The starting design is a nanobody that sits against the helices and neighbouring strands of a bacterial plasmid stabilization protein. Residues are numbered sequentially along each chain, not by an antibody scheme.

Target sequence: MYTIVVSHSAEKDLERLPNAILKRVVIAIDGLASEPRPSGCKKLKGEKEQLYRVRIGDYRIIYMIADKIQVVDIRRIRHRKEVYE

Starting nanobody: QVQLVESGGGLVQAGDSLTLSCAASGRTDSIIGLGWFRQHPGKEREFVASIIKAIGITYYADSVKGRFTISRDDVKNMVYLQMNSLKPEDTAVYYCAADSKDSDNDNFGYFPYWGQGTQVTVSS

In CDR2, Ile52, Ala54, Ile55 and Ile57 rest on target Val26, Asp30, Val6 and Glu11, respectively. Ile32 of CDR1 lies against target Lys23 and Ile27. CDR3 surrounds that lysine with Asp99, Ser103 and Asn105, pairs Lys101 with target Asp30, and sets Phe108 beside target Asn19, Leu22 and Lys23.

All structures here, and every gain, loss or tie, are computed rather than measured.

## Positions 54 and 106

What happens when the nanobody takes Ala54Val and Asp106Pro? It is predicted to bind more tightly, and this variant becomes the working design. Alanine reached only target Asp30, whereas the branched valine also meets Ile4 and Ile29, plausibly filling a hydrophobic gap. The other CDR2 contacts spread too. Pro106 stays peripheral but may stiffen CDR3, so the credit cannot be divided.

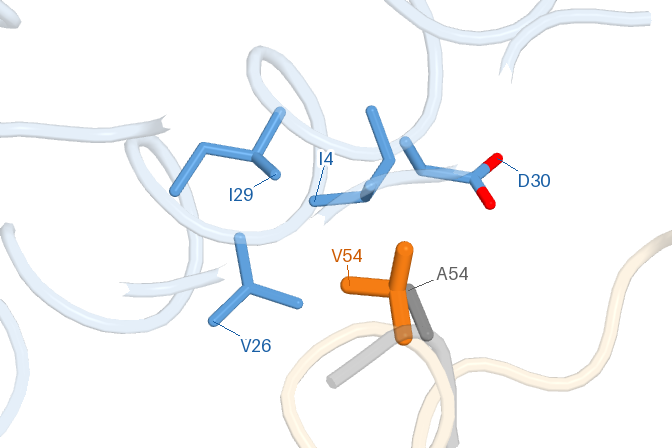
Ala54Val near target Ile4, Val26, Ile29 and Asp30, with the old side chain gray, the new one orange and target residues blue. Here and below, any dashes link polar atoms that lie close in one sampled model; a bond that most other predictions lack is treated as absent in the text.

## Positions 54, 99 and 106

How do Val54Ile, Asp99Ala and Pro106Tyr fare together? The modelled interface deteriorates sharply. Ile54, though larger, loses target Ile29, and Ala99 cannot form the salt bridge to target Lys23. Tyr106 only grazes the surface, while nearby hydrogen bonds to target Asn19 and Ala20 vanish, suggesting a disturbed CDR3.

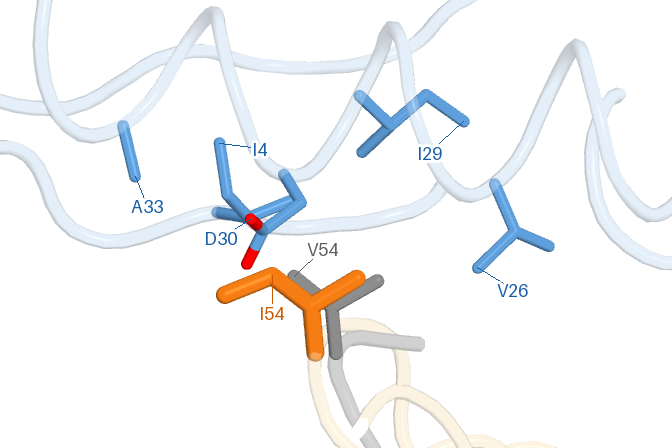
Val54Ile beside target Ile4, Val26, Ile29, Asp30 and Ala33.

## Positions 32, 57 and 99

What follows from Ile32Thr, Ile57Tyr and Asp99Lys? The predicted effect is strongly negative. No reliable pose emerges, so only the old contacts offer clues. Thr32 brings less hydrophobic surface to target Ile27, Tyr57 may crowd Glu11 and Leu14, and Lys99 puts a positive charge where an acid paired with Lys23.

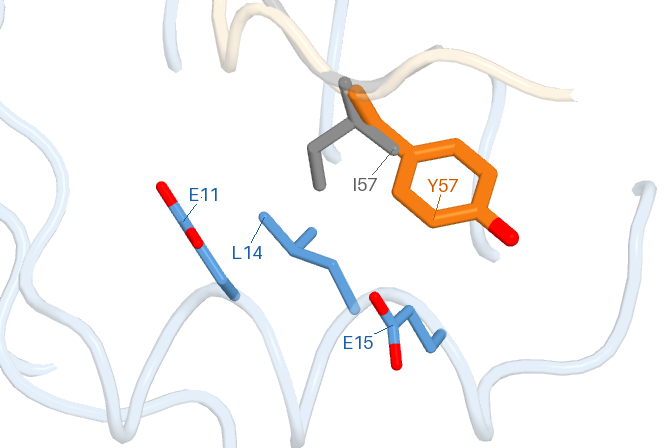
Ile57Tyr near target Glu11, Leu14 and Glu15, with the variant laid onto the earlier design's pose.

## Positions 101 and 108

What do Lys101Tyr and Phe108Leu do? The variant is predicted to bind far more weakly, and its placement is uncertain. Tyrosine cannot reproduce the salt bridge from Lys101 to target Asp30. Leucine is smaller than the ring that covered target Leu22, Lys23 and Val26. Either loss could matter.

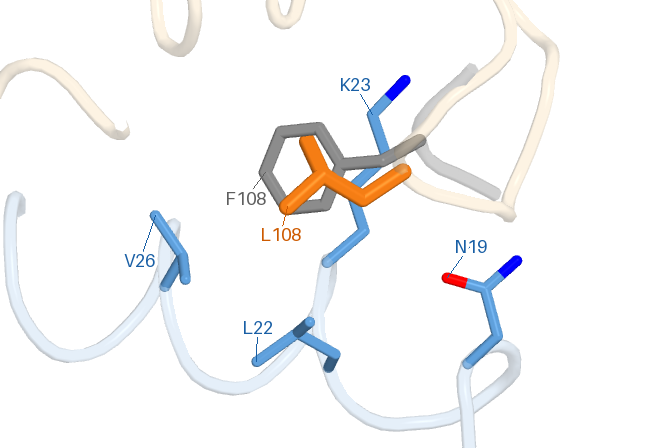
Phe108Leu with target Asn19, Leu22, Lys23 and Val26.

## Position 107

What is the effect of Asn107Glu alone? The modelled interface improves, and the mutation joins the working design. Glutamate gives up a hydrogen bond to the backbone of target Ala20 and lies against both Asn19 and Ala20. Ile52 also loses target Leu22, and Phe108 its bond to Asn19, so the contacts hardly explain the gain. Longer-range attraction to target Lys23 is one possibility.

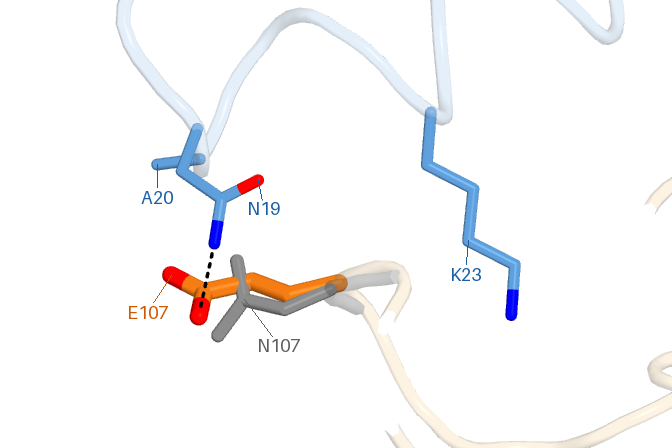
Asn107Glu next to target Asn19, Ala20 and Lys23.

## Positions 54, 103 and 107

Where do Val54Ala, Ser103Asp and Glu107Asn lead? Predicted binding is much weaker. Two of these restore starting residues: Ala54 lets go of target Ile4 and Ile29, and Asn107 makes only glancing contact. Phe108 regains its bond to target Asn19 but leaves Leu22 and Val26. A new salt bridge from Asp103 to target Lys23 apparently cannot offset the thinner packing.

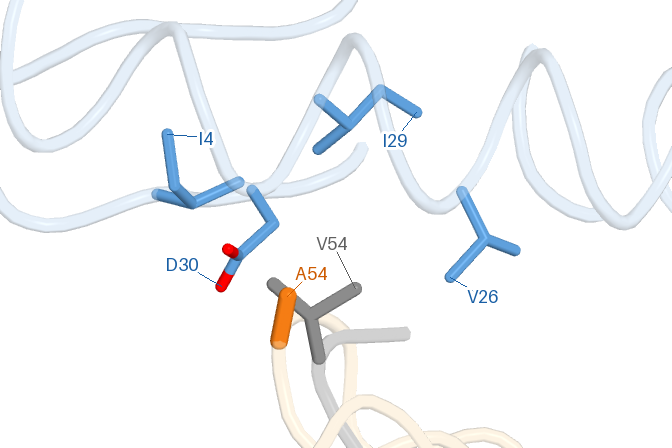
Val54Ala among target Ile4, Val26, Ile29 and Asp30.

## Positions 55 and 108

How does the design respond to Ile55Phe and Phe108Arg? The modelled interface deteriorates badly, with no dependable docking arrangement. Ile55 fitted against target Val6, Leu14 and Ile29, where a rigid ring may be too bulky. Arg108 would bring charge to hydrophobic Leu22 and Val26, beside the already positive Lys23.

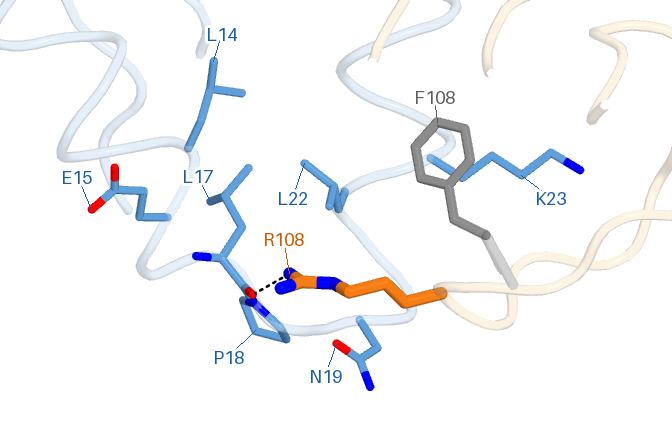
Phe108Arg with target Leu14, Glu15, Leu17, Pro18, Asn19, Leu22 and Lys23.

## Positions 54 and 108

What comes of Val54Thr with Phe108Tyr? The predicted effect is negative. Each mutation introduces a hydroxyl while roughly keeping shape. Thr54 hydrogen bonds to target Asp30 but loses Ile29, and Tyr108 gains a backbone bond to Asn19 but loses Val26. These sites seem to value nonpolar contact over extra hydrogen bonds.

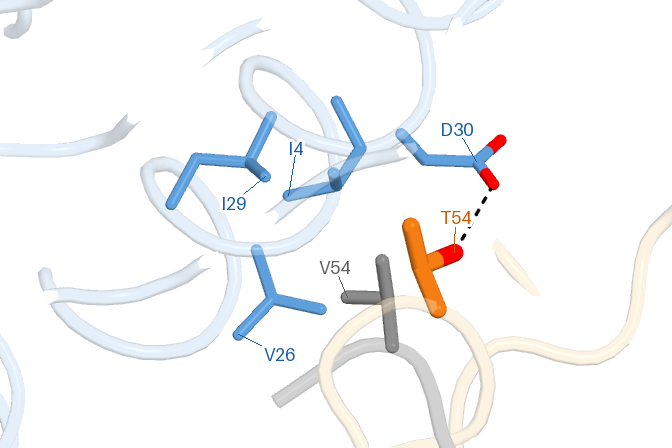
Val54Thr facing target Ile4, Val26, Ile29 and Asp30.

## Position 103

What does Ser103Asp do by itself? The nanobody is predicted to bind more weakly, although a hydrogen bond to target Lys23 becomes a salt bridge. Asp99 already pairs with that lysine, so a second acid may add more repulsion and desolvation cost than attraction.

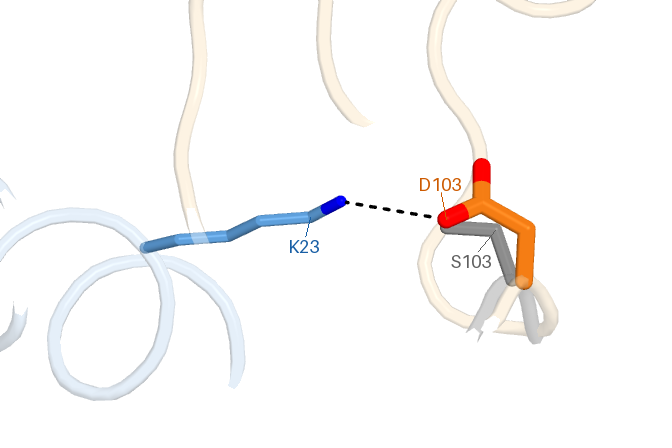
Ser103Asp beside target Lys23.

## Positions 99, 100 and 108

What results from Asp99Pro, Ser100Gly and Phe108Ile? Predicted binding falls steeply, and the complex cannot be modelled with confidence. The acid facing target Lys23 goes, as does the ring over Leu22 and Val26. Proline restricts the backbone and glycine loosens it, so CDR3 may also change shape.

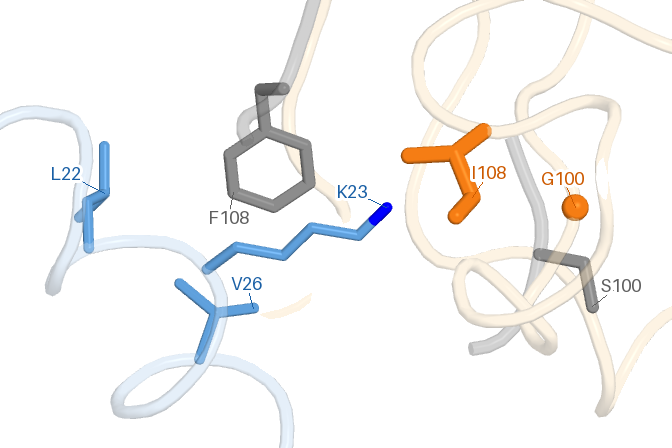
Phe108Ile and Ser100Gly near target Leu22, Lys23 and Val26, with the variant laid onto the earlier design's pose.

## Position 32

How much does Ile32Gln matter? The predicted effect is large and negative. Isoleucine lay against target Lys23 and Ile27, but polar glutamine only brushes Ile27. The nanobody shifts, parting Val54 from target Ile29, Lys101 from Ile27 and Ser103 from Lys23. This CDR1 residue thus appears to seat the other two loops.

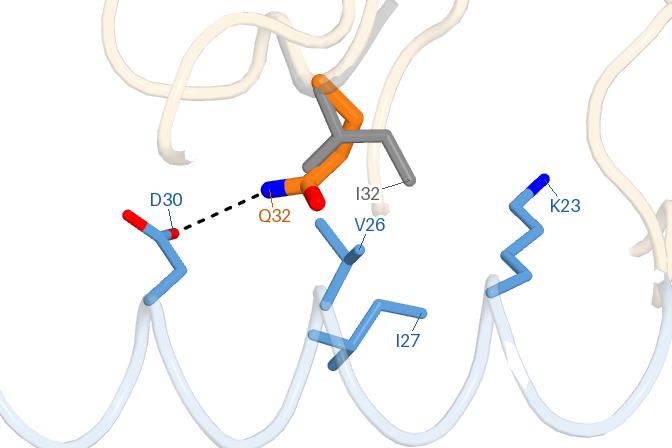
Ile32Gln with target Lys23, Val26, Ile27 and Asp30.

## Position 57

What changes with Ile57Val? The modelled interface deteriorates. Isoleucine reached target Leu14, whereas valine, one carbon smaller, keeps no lasting contact. Reach seems to count here.

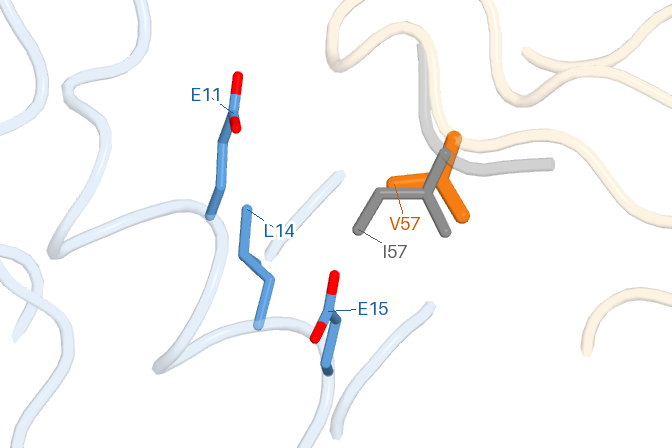
Ile57Val opposite target Glu11, Leu14 and Glu15.

## Positions 33, 99 and 103

How do Gly33Leu, Asp99Gln and Ser103Asp combine? The variant is predicted to bind far more tightly, and all three enter the working design. Gln99 gives up the salt bridge to target Lys23, and Asp103 takes it over, adding a backbone hydrogen bond. Since Ser103Asp was unfavorable beside Asp99, the lysine may prefer a single acidic partner.

Leu33 has no persistent target contact but could support the loops from within, so no mutation earns sole credit. Phe108 recovers its bond to target Asn19, while Ile55 and Ile57 leave Leu14.

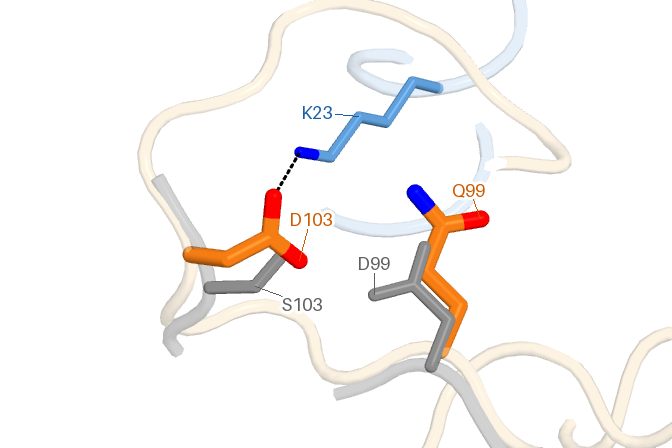
Ser103Asp and Asp99Gln around target Lys23.

## Positions 54, 103 and 108

What about Val54Pro, Asp103Leu and Phe108Leu? The modelled interface deteriorates greatly. Pro54 trades target Ile4 and Ile29 for Val26. Leu103 loses both the salt bridge and the hydrogen bond to target Lys23, and Leu108 falls short of Val26. Hydrophobicity alone seems a poor substitute for matching charge and shape.

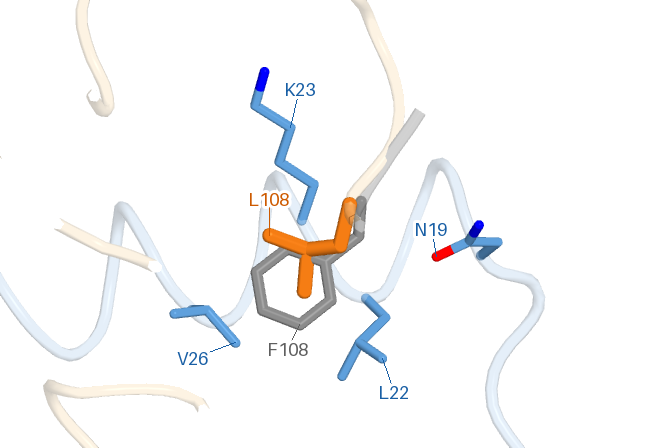
Phe108Leu against target Asn19, Leu22, Lys23 and Val26.

## Positions 29 and 57

What do Asp29Leu and Ile57Met bring? Predicted binding is essentially unchanged, and neither is kept. Nanobody position 29 only skims target Asp30 with either side chain. Methionine keeps target Glu11 and adds Leu14, suggesting that a long, flexible residue is tolerated at 57.

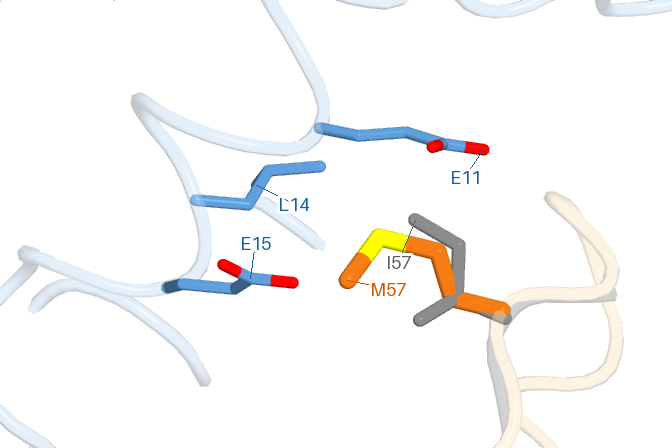
Ile57Met alongside target Glu11, Leu14 and Glu15.

## Positions 54, 99 and 101

How do Val54Ala, Gln99Glu and Lys101Ser play out? The predicted effect is heavily negative. Ala54 again loses target Ile4 and Ile29, and Ser101 keeps Ile27 but cannot form the salt bridge to Asp30. Glu99 pairs with target Lys23 while Asp103 loses its backbone bond there, consistent with two acids competing.

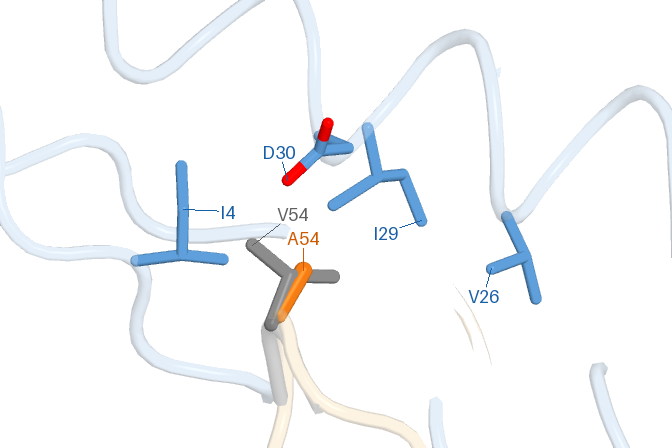
Val54Ala near target Ile4, Val26, Ile29 and Asp30.

## Positions 106 and 107

What is the outcome of Pro106Phe and Glu107Ser? The nanobody is predicted to bind much more weakly. Phe106 gains a backbone hydrogen bond to target Lys23, but the Asp103 salt bridge and Asn105 backbone bond to that lysine disappear. Ser107 remains peripheral. The mutations probably act indirectly, by rearranging CDR3.

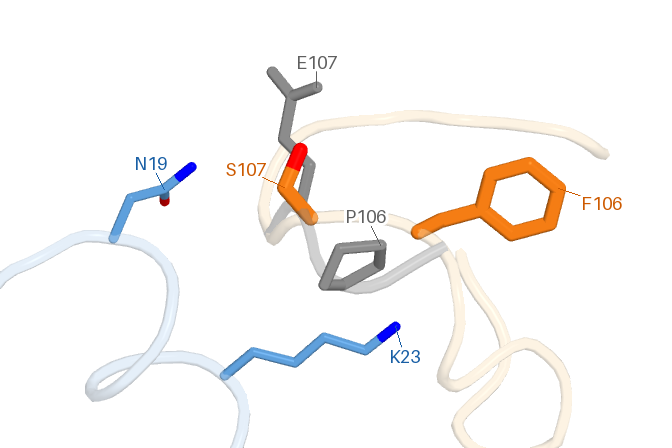
Pro106Phe and Glu107Ser near target Asn19 and Lys23, with the old binder laid onto the new pose.

## What the target wants

The best design carries Gly33Leu, Ala54Val, Asp99Gln, Ser103Asp, Asp106Pro and Asn107Glu. It has a confidently modelled interface and is predicted to bind far more tightly than the start.

Final nanobody: QVQLVESGGGLVQAGDSLTLSCAASGRTDSIILLGWFRQHPGKEREFVASIIKVIGITYYADSVKGRFTISRDDVKNMVYLQMNSLKPEDTAVYYCAAQSKDDDNPEFGYFPYWGQGTQVTVSS

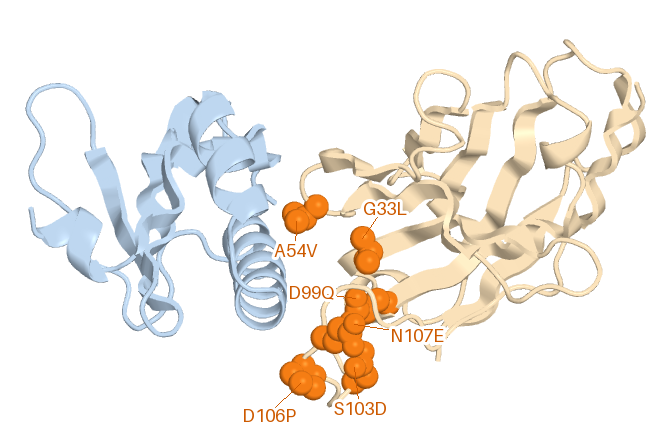
The final complex, with the target pale blue, the nanobody pale orange and side chains that differ from the start as orange spheres.

The predictions favor well-fitted hydrophobic side chains: Ile32 on target Lys23 and Ile27, Val54 against Ile4 and Ile29, and Phe108 across Leu22, Lys23 and Val26. Ile52 and Ile55 extend this surface, and position 57 suits isoleucine or methionine. Support for Val54 and Phe108 comes only from combined mutations, though every replacement belongs to a poorer variant.

They also favor complementary charges, with Lys101 facing target Asp30 and a single acid paired with target Lys23, best seen as Asp103 alongside Gln99 and Leu33. Pro106 and Glu107 appear worth keeping despite little direct contact.

The modelled results argue against polar residues at 32, 54 or 108, shortening 57, and acids at both 99 and 103. An added hydrogen bond or salt bridge is not expected to help when it costs nonpolar packing or disturbs the loop around target Lys23.